# Editing a nanobody against a nucleotidyltransferase domain

The target is a polymerase beta nucleotidyltransferase domain-containing protein from Candidatus Gottesmanbacteria.

Target sequence: MNARTRKQQLQDELDRILPIIRDQYQPEKVFAYGSFANGVTHQWSDLDIAIVKKTNRKFLDRLQDVMMLAQSKIATEFVVYTPEEFEKMARDNYFVRDEIVEKGKLLYEKN

Starting nanobody, numbered sequentially along the chain: QVQLQESGGGSVQPGGSLTLSCAASGYTFRIVVMGWFRQAPGKENEGVAAINSSGDSITYADSVKGRFTISRDNAKDTVYLRMNSLKPEDTAIYYCASAALNGKRLVARLYWGQGTQVTVSS

Predicted complex (target, then binder):
């Protein structure tokens, strides 16, 4: 009897990638969202990450940057917003408001 | 929903060359990034190279710069990794990955292939 639960597998991966993102990407905020963040982890749950980062990089180029930095094989969903985009979408976009801000878990916030 | 199939792996001597390919299929979302990752026995997954859909943004790991070239054939939904000057430390399972954009949420989901073995040894 030695298998890690799916929840433990996702937590272990988060523990690996969060310091990499924090230290090398240096975002303003990092959230987990989705079933793992909401405490309803099941066998097929994934690690879903939203990042708030001051940057002039185009939206789609940020995705490439994070993909190559995190190097995660767990089926991860992710997005990178600027602070301005995040503030606007938290008001105007129900996915950002409900799934990230309200239900998500703030994992890191820069002081 | 994105299916990725790698091919082109094999065994080669140090200094040799191989070209990997990865074909994407079965998707309804826009693929915006494709790339290659590798995992050697007992080691963590390492990003190797990535390319965006237009081909104008390319990223390489420092360990492969100047030796590996990523390219993309959008007509075939296929990405290639040309690997030259191969070294024993390049031995790994190579995985194709893609980021596909969900237009409703504007978030990216990652998809992974099953992997293809590259072995560099005398």
């Amino acid at each position: 009897m030695n298998a890690r639960t799916r929840k433990q597998q996702l937590q272990d991966e988060l523990d690996r990638i969060l310091p990499i993102i924090r230290d090398q990407y240096q975002p303003e905020k990092v959230f987990a969202y989705g079933s793992f963040a909401n405490g309803v982890t099941h066998q097929w749950s994934d690690l879903d990450i939203a990042i708030v980062k001051k940057t002039n990089r185009k939206f789609l180029d940020r995705l490439q940057d994070v993909m190559m930095l995190a190097q995660s094989k767990i089926a991860t969903e992710f997005v990178v917003y600027t602070p301005e985009e995040f503030e606007k979408m938290a008001r105007d976009n129900y996915f950002v408001r409900d799934e990230i801000v309200e239900k998500g878990k703030l994992l890191y916030e820069k002081n | 929903q994105v299916q990725l199939q790698e091919s082109g792996g094999g065994s080669v001597q140090p200094g040799g060359s191989l070209t990997l390919s990865c074909a994407a299929s079965g998707y309804t979302f826009r693929i915006v990034v494709m790339g290659w990752f590798r995992q050697a026995p007992g080691k963590e997954n390492e990003g190797v190279a990535a390319i965006n859909s237009s081909g104008d943004s390319i990223t390489y790991a420092d360990s492969v710069k100047g030796r590996f070239t990523i390219s993309r054939d959008n007509a075939k939904d296929t990405v290639y990794l040309r690997m030259n000057s191969l070294k024993p430390e390049d031995t790994a399972i190579y995985y194709c990955a893609s980021a596909a954009l969900n237009g409703k949420r504007l978030v990216a989901r990652l998809y992974w292939g099953q992997g293809t073995q590259v072995t560099v040894s005398s």

All structures here are computed, so every effect on binding is a prediction rather than a measurement.

## V32L/I58Y/L106I

The starting nanobody is the initial baseline. Its V32, in CDR1, rests against target L60. I58 in CDR2 grazes target Q64, and L106 in CDR3 grazes target F59 and V79.

The mutant is predicted to impair binding severely. L32 additionally reaches target L63, while Y58 and I106 remain marginal contacts. Hydrogen bonds rearrange elsewhere, so the edits may disturb the overall fit, but none can be singled out.

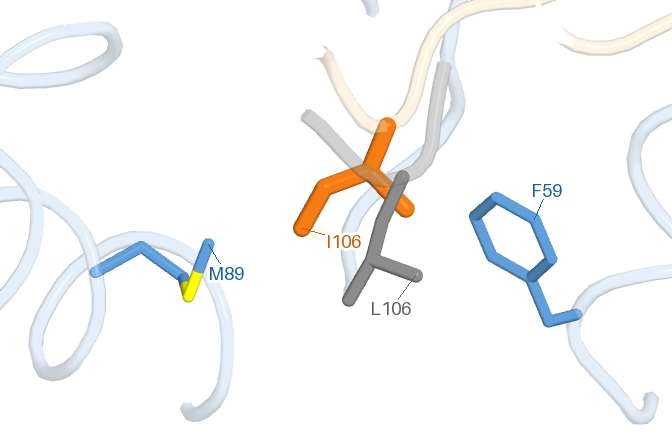
L106I near target F59 and M89, with the old side chain gray, the new one orange and target residues blue. Only one of the repeated predictions is pictured each time, with dashes for its possible hydrogen bonds; the discussion ignores those that don't recur across predictions.

## A108V

Binder A108, in CDR3, nestles against target L63 and F78 and forms a backbone-to-backbone hydrogen bond with F78.

The calculation strongly disfavors valine here. V108 keeps the hydrogen bond and the L63 contact but loses packing against F78, and framework N45 releases target Q71 and K73. The branched side chain may be awkward in this loop as it stands.

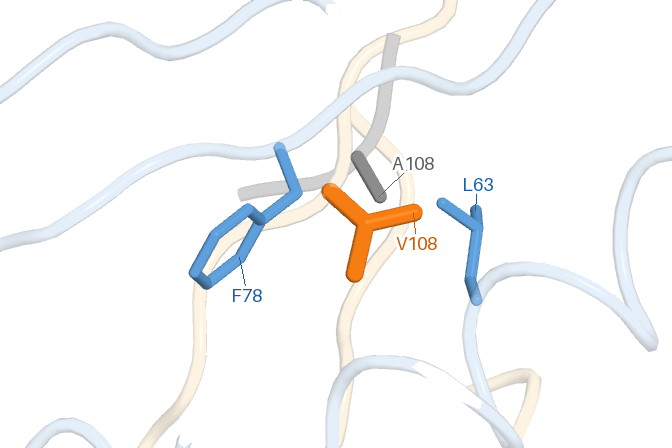
A108V with target L63 and F78.

## V33I

In CDR1, binder V33 lies against Q64 and M67 on a target helix.

This edit is predicted to improve binding. I33 retains both contacts and reaches target L63, while binder S57 gains a hydrogen bond to target D61. Isoleucine adds one carbon while keeping valine's branching, which probably fills a little hydrophobic space beside the helix. V33I becomes the baseline.

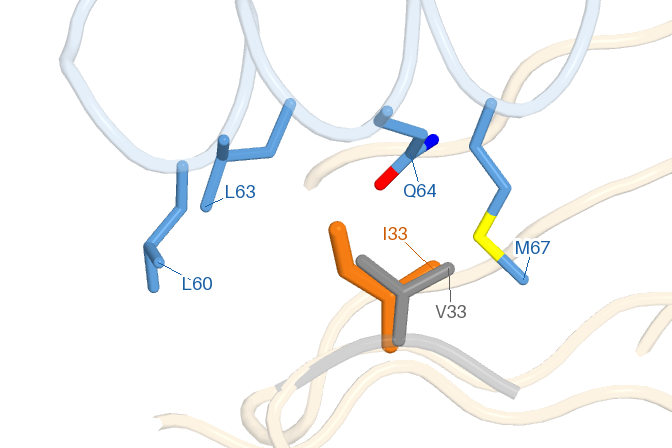
V33I with target L60, L63, Q64 and M67.

## A99F/L101A/R105S

These edits all fall in the binder's CDR3. A99 skims target M67, L101 now leans on target F59, and R105 lies against target F95.

The combination is computed to be highly unfavorable. No reliable bound arrangement emerges, so new contacts cannot be read. Adding a ring close to the helix while shortening side chains that cover aromatic residues could both crowd and loosen the loop.

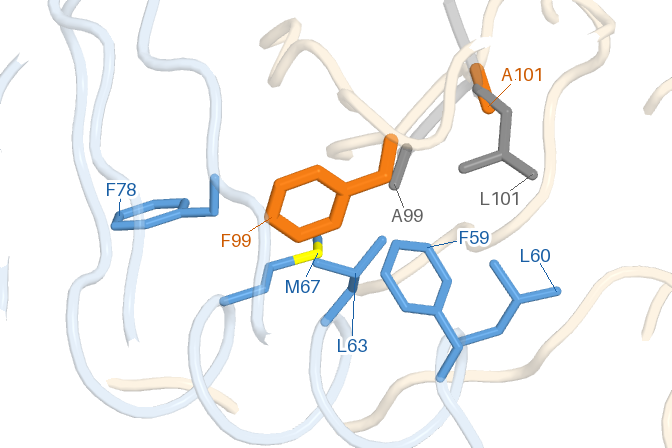
A99F and L101A with target F59, L60, L63, M67 and F78.

## L101A/A108M/L110M

Binder L101 contacts target F59, and A108 contacts L63 and F78. Binder L110 sits against target M67 and F78, its backbone hydrogen-bonded to that of T76.

A large loss of binding is predicted. A101 has no persistent partner, neither methionine packs against target F78, and M110 shifts toward Q71 and S72 without the T76 bond. Preserving hydrophobic character is apparently not enough, although the separate effects are unresolved.

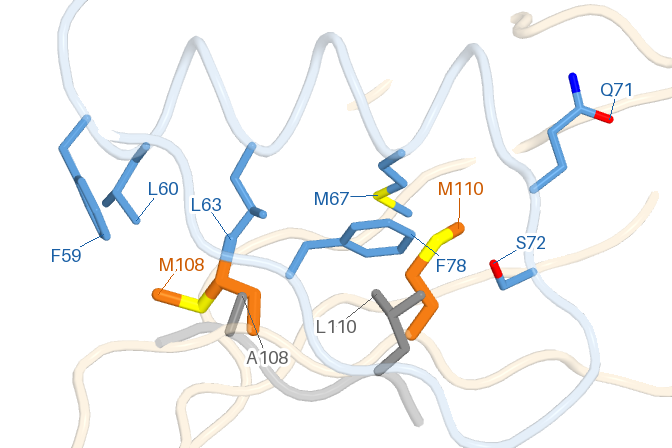
L110M and A108M with target residues including L63, M67, Q71, S72 and F78.

## N102T

Binder N102, in CDR3, has no lasting contact with the target.

The edit is predicted to be strongly deleterious. T102 only brushes target E77, and the salt bridge between binder E44 and target R16 disappears. The local contacts do not explain so large an effect.

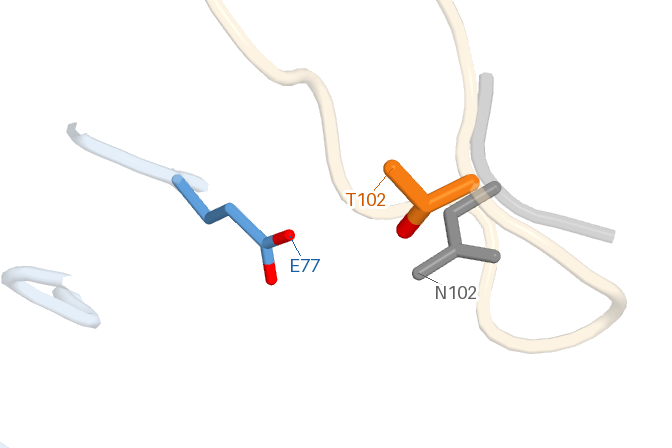
N102T near target E77.

## V32F/A50Q/I51T

Binder V32 touches target L60. In CDR2, A50 fits against target Q64 and M68 and hydrogen-bonds to Q64 through its backbone, while I51 just reaches Q64.

This mutant is heavily disfavored by the calculation. The nanobody shifts position: F32 spreads over target L60, L63 and Q64, Q50 keeps only M68, and T51 loses touch. Binder I33 also leaves target L63, suggesting that the added bulk displaces an existing fit.

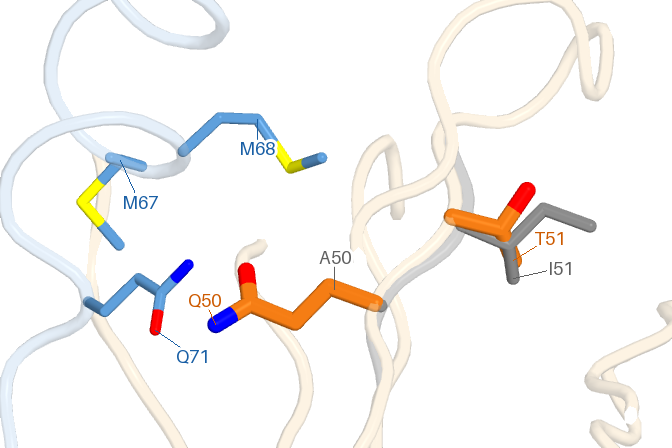
A50Q and I51T with target M67, M68 and Q71, the old binder laid onto the new pose.

## A108V on the V33I background

With I33 present, binder A108 still contacts target L63 and F78 and pairs with the F78 backbone.

Valine is predicted to impair binding, though less than it did in the starting design. V108 preserves all these interactions, and binder L106 gains contact with target M89. The contacts leave the penalty unexplained.

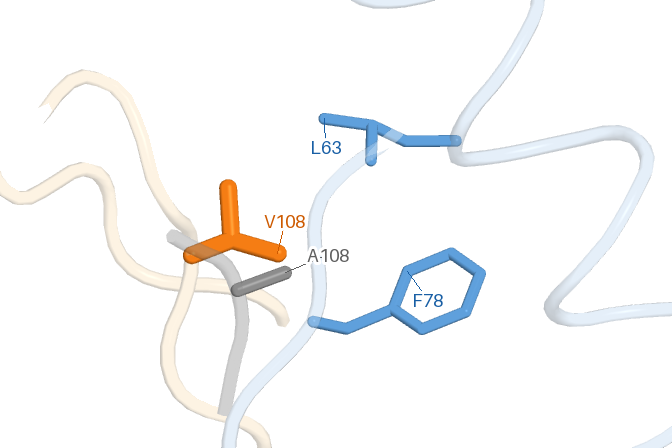
A108V in the I33 binder, with target L63 and F78.

## A50V/S57Q/I58T

Within the binder's CDR2, A50 lies against target Q64 and M68, with a backbone hydrogen bond to Q64. S57 hydrogen-bonds to target D61 and, through its backbone, to Q64, which I58 touches lightly.

The calculation disfavors this set. V50 keeps the packing but loses its hydrogen bond, Q57 loses the D61 bond, and T58 stays peripheral. Small side chains may let CDR2 approach the helix closely enough for these polar interactions.

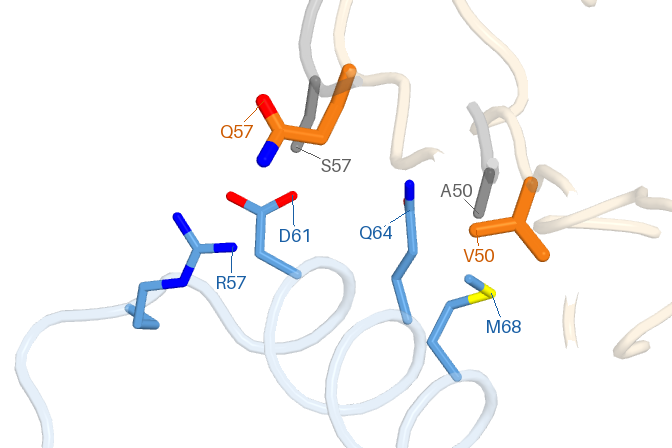
A50V and S57Q with target R57, D61, Q64 and M68.

## I58M/A99D/L110A

Binder I58 and A99 make glancing contact with target Q64 and M67, respectively. Binder L110 covers target M67 and F78 and pairs with the T76 backbone.

The mutant is predicted to impair binding greatly, and the model cannot place it with confidence. Aspartate would bring a charge beside the nonpolar M67 just as alanine removes cover from it, and either could contribute.

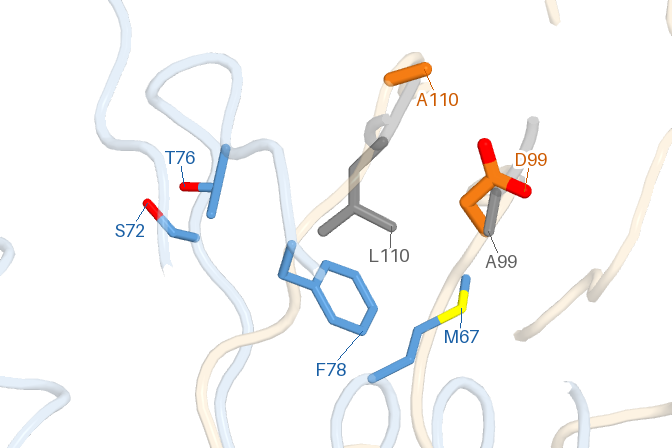
L110A and A99D with target M67, S72, T76 and F78, the mutant laid onto the baseline's pose.

## R30N

Binder R30 belongs to CDR1 and has no consistent partner on the target.

Asparagine is predicted to be neutral. N30 likewise stays out of contact, which suggests that the positive charge here matters little. The baseline keeps R30.

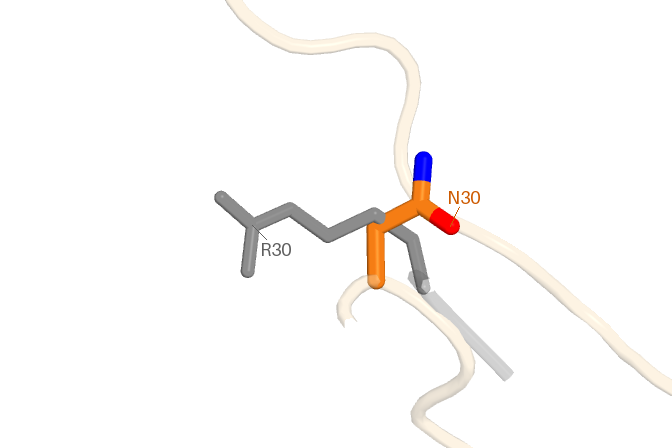
R30N, with no target residue close enough to be drawn.

## A50T/L101N/N102D

Binder A50 engages target Q64 and M68, L101 rests against target F59, and N102 makes no regular contact.

These edits are computed to be very unfavorable. T50 maintains packing and a hydrogen bond to Q64, but neither N101 nor D102 engages the target. Binder T59 also loses its bond to Q64. Replacing leucine with a polar residue beside an aromatic ring is a plausible part of the cost.

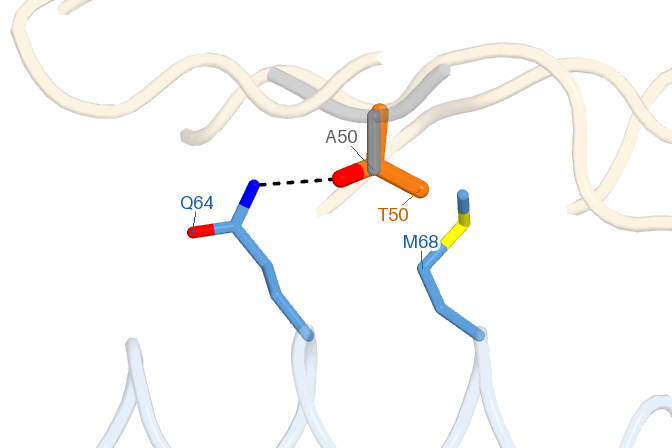
A50T with target Q64 and M68.

## S98M/A108R/L110W

In the binder's CDR3, S98 grazes target M67. A108 and L110 meet target L63, M67 and F78 between them, and pair with the backbone at F78 and T76.

The calculation strongly disfavors the mutant, and no dependable complex is obtained. Every replacement is larger, and arginine brings charge to a hydrophobic patch, so crowding and poor chemical matching are both likely.

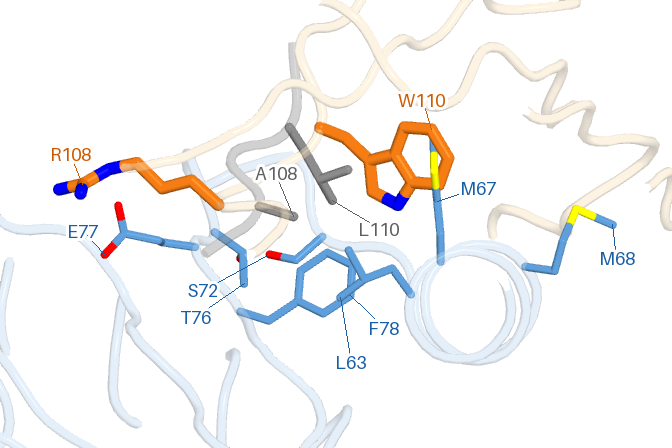
A108R and L110W with target residues including L63, M67, T76 and F78, the mutant laid onto the baseline's pose.

## A99I

Binder A99 sits just within reach of target M67.

Isoleucine is predicted to be strongly deleterious. I99 does pack against target L63 and M67, but binder V107 loses target V79, L110 loses F78, and the E44 salt bridge to target R16 breaks. The larger side chain seems to wedge the rest of CDR3 out of place, consistent with the earlier mutants carrying F99 or D99.

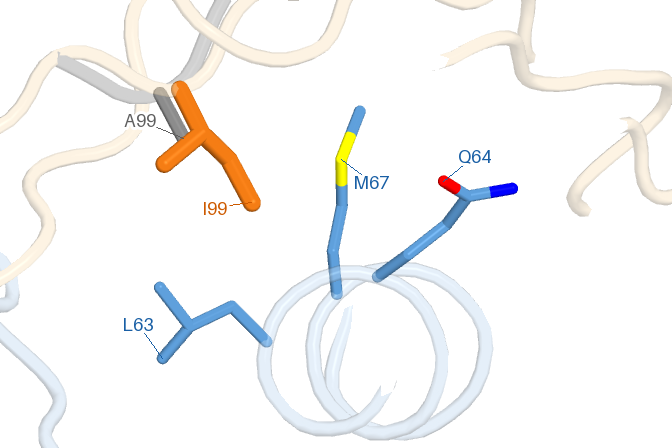
A99I with target L63, Q64 and M67.

## L101V

Binder L101 extends from CDR3 to the ring of target F59.

This shortening is predicted to impair binding sharply. V101 makes no stable contact, and binder A108 loses its packing against target F78. Alanine and asparagine also failed to reach F59, so leucine's length and hydrophobicity probably both matter.

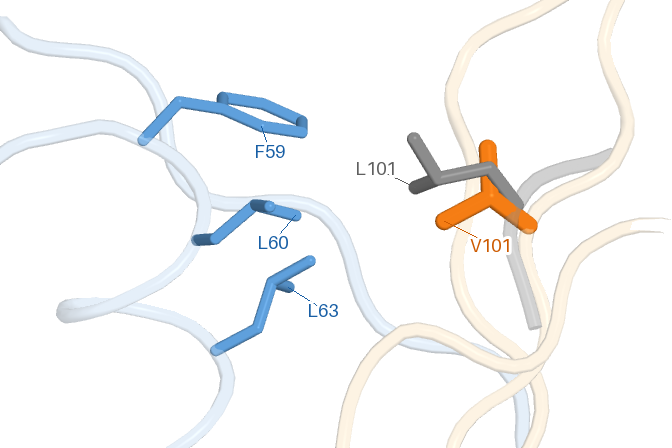
L101V with target F59, L60 and L63.

## R105Q

Binder R105 lies against target F95, though the salt bridge it made with target E77 in the starting design is absent from the baseline.

Glutamine is computed to be unfavorable. Q105 still contacts F95, and binder R109 gains contact with E77. Losing a positive charge near that glutamate may matter, but the contacts offer no clear cause.

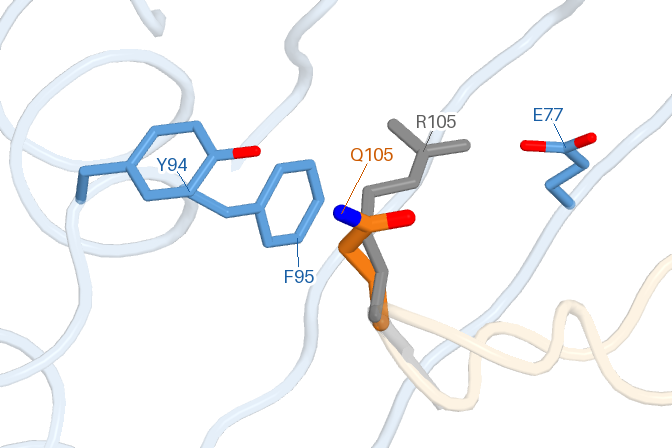
R105Q with target E77, Y94 and F95.

## L106Y

Binder L106 makes only slight contact with target F59 and V79.

The edit is predicted to be markedly deleterious. Y106 settles against F59, but binder E44 loses target R16, S57 loses its backbone bond to Q64, and T59 leaves M68. Accommodating the ring may pull distant parts of the interface apart.

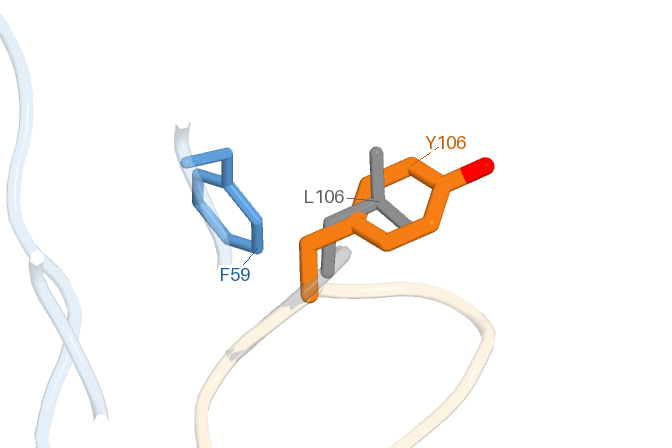
L106Y beside target F59.

## N102T/R105P/A108V

Binder N102 has no steady partner, R105 contacts target F95, and A108 meets target L63 and F78 while pairing with the F78 backbone.

Together, these edits are predicted to improve binding. P105 fits against target M89, N93 and F95, and its backbone hydrogen-bonds to Y81. Binder K104 gains a salt bridge to target E77 and contact with F95. V108 keeps alanine's interactions, and T102 brushes E77.

Proline restricts the backbone and may hold CDR3 in a shape that suits this surface, with K104 supplying the charge. N102T and A108V were each unfavorable alone, so the gain appears to depend on the combination, but R105P is never tested separately. All three edits enter the baseline.

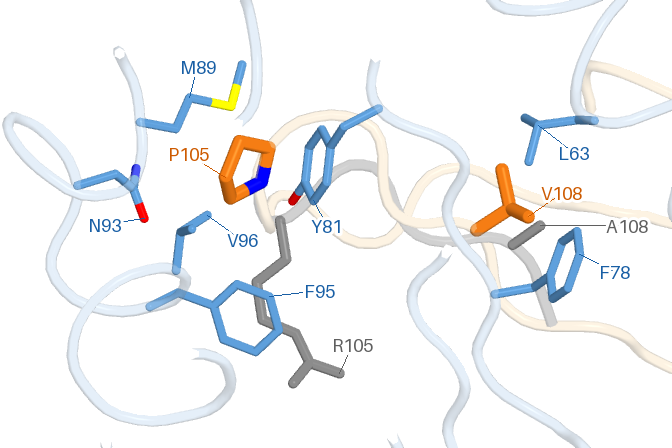
A108V and R105P with target L63, F78, Y81, M89, N93, F95 and V96.

## G103D

Binder G103, in CDR3, makes no sustained contact with the target.

The calculation shows essentially no change. D103 also stays clear of the target, although binder R109 forms a salt bridge with target E77. The position seems to tolerate a side chain, and the baseline retains glycine.

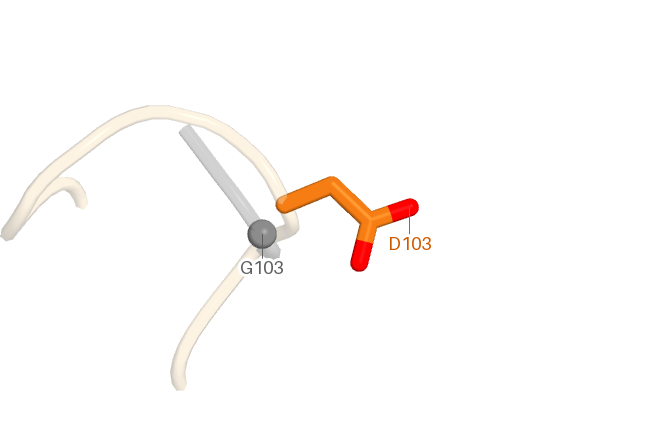
G103D, with no target residue near enough to be drawn.

## What the predictions favor for this target

The best design is V33I/N102T/R105P/A108V, which has a confidently modeled interface and is predicted to bind better than the starting nanobody.

Final sequence: QVQLQESGGGSVQPGGSLTLSCAASGYTFRIVIMGWFRQAPGKENEGVAAINSSGDSITYADSVKGRFTISRDNAKDTVYLRMNSLKPEDTAIYYCASAALTGKPLVVRLYWGQGTQVTVSS

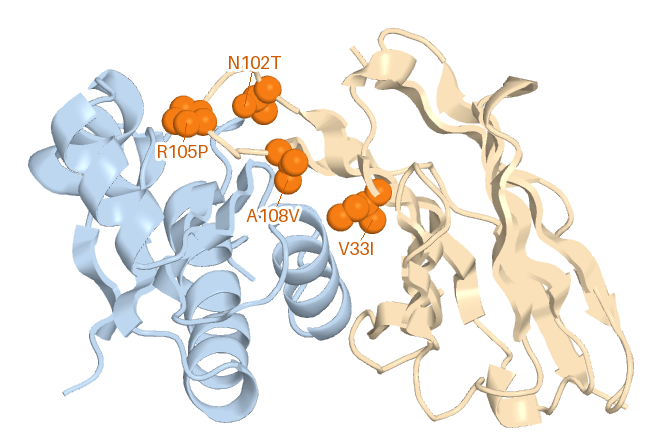
The final complex, with the target pale blue, the binder pale orange and side chains that differ from the start as orange spheres.

On the target helix bearing F59, L63 and M67, the predictions favor closely fitted aliphatic side chains: isoleucine at binder position 33, leucine at 101 and a small alanine at 99. Binder F37 and L110 also cover M67. In CDR2, the favored design keeps small residues, A50 and S57, which join T59 in hydrogen-bonding to target Q64.

Along target residues T76 to Y81, the predictions favor a CDR3 that preserves backbone pairing through binder positions 108 and 110, with nonpolar side chains at 106 to 108. Proline at 105 suits the target's M89 and F95 surface, at least alongside T102 and V108. Binder K104 and E44 supply complementary charges for target E77 and R16.

The calculations argue against enlarging binder A99, shortening L101, placing tyrosine at 106, or introducing N102T or A108V alone. Extra bulk that gains a local contact at the expense of others is repeatedly disfavored, so each edit is best judged by the whole interface it leaves.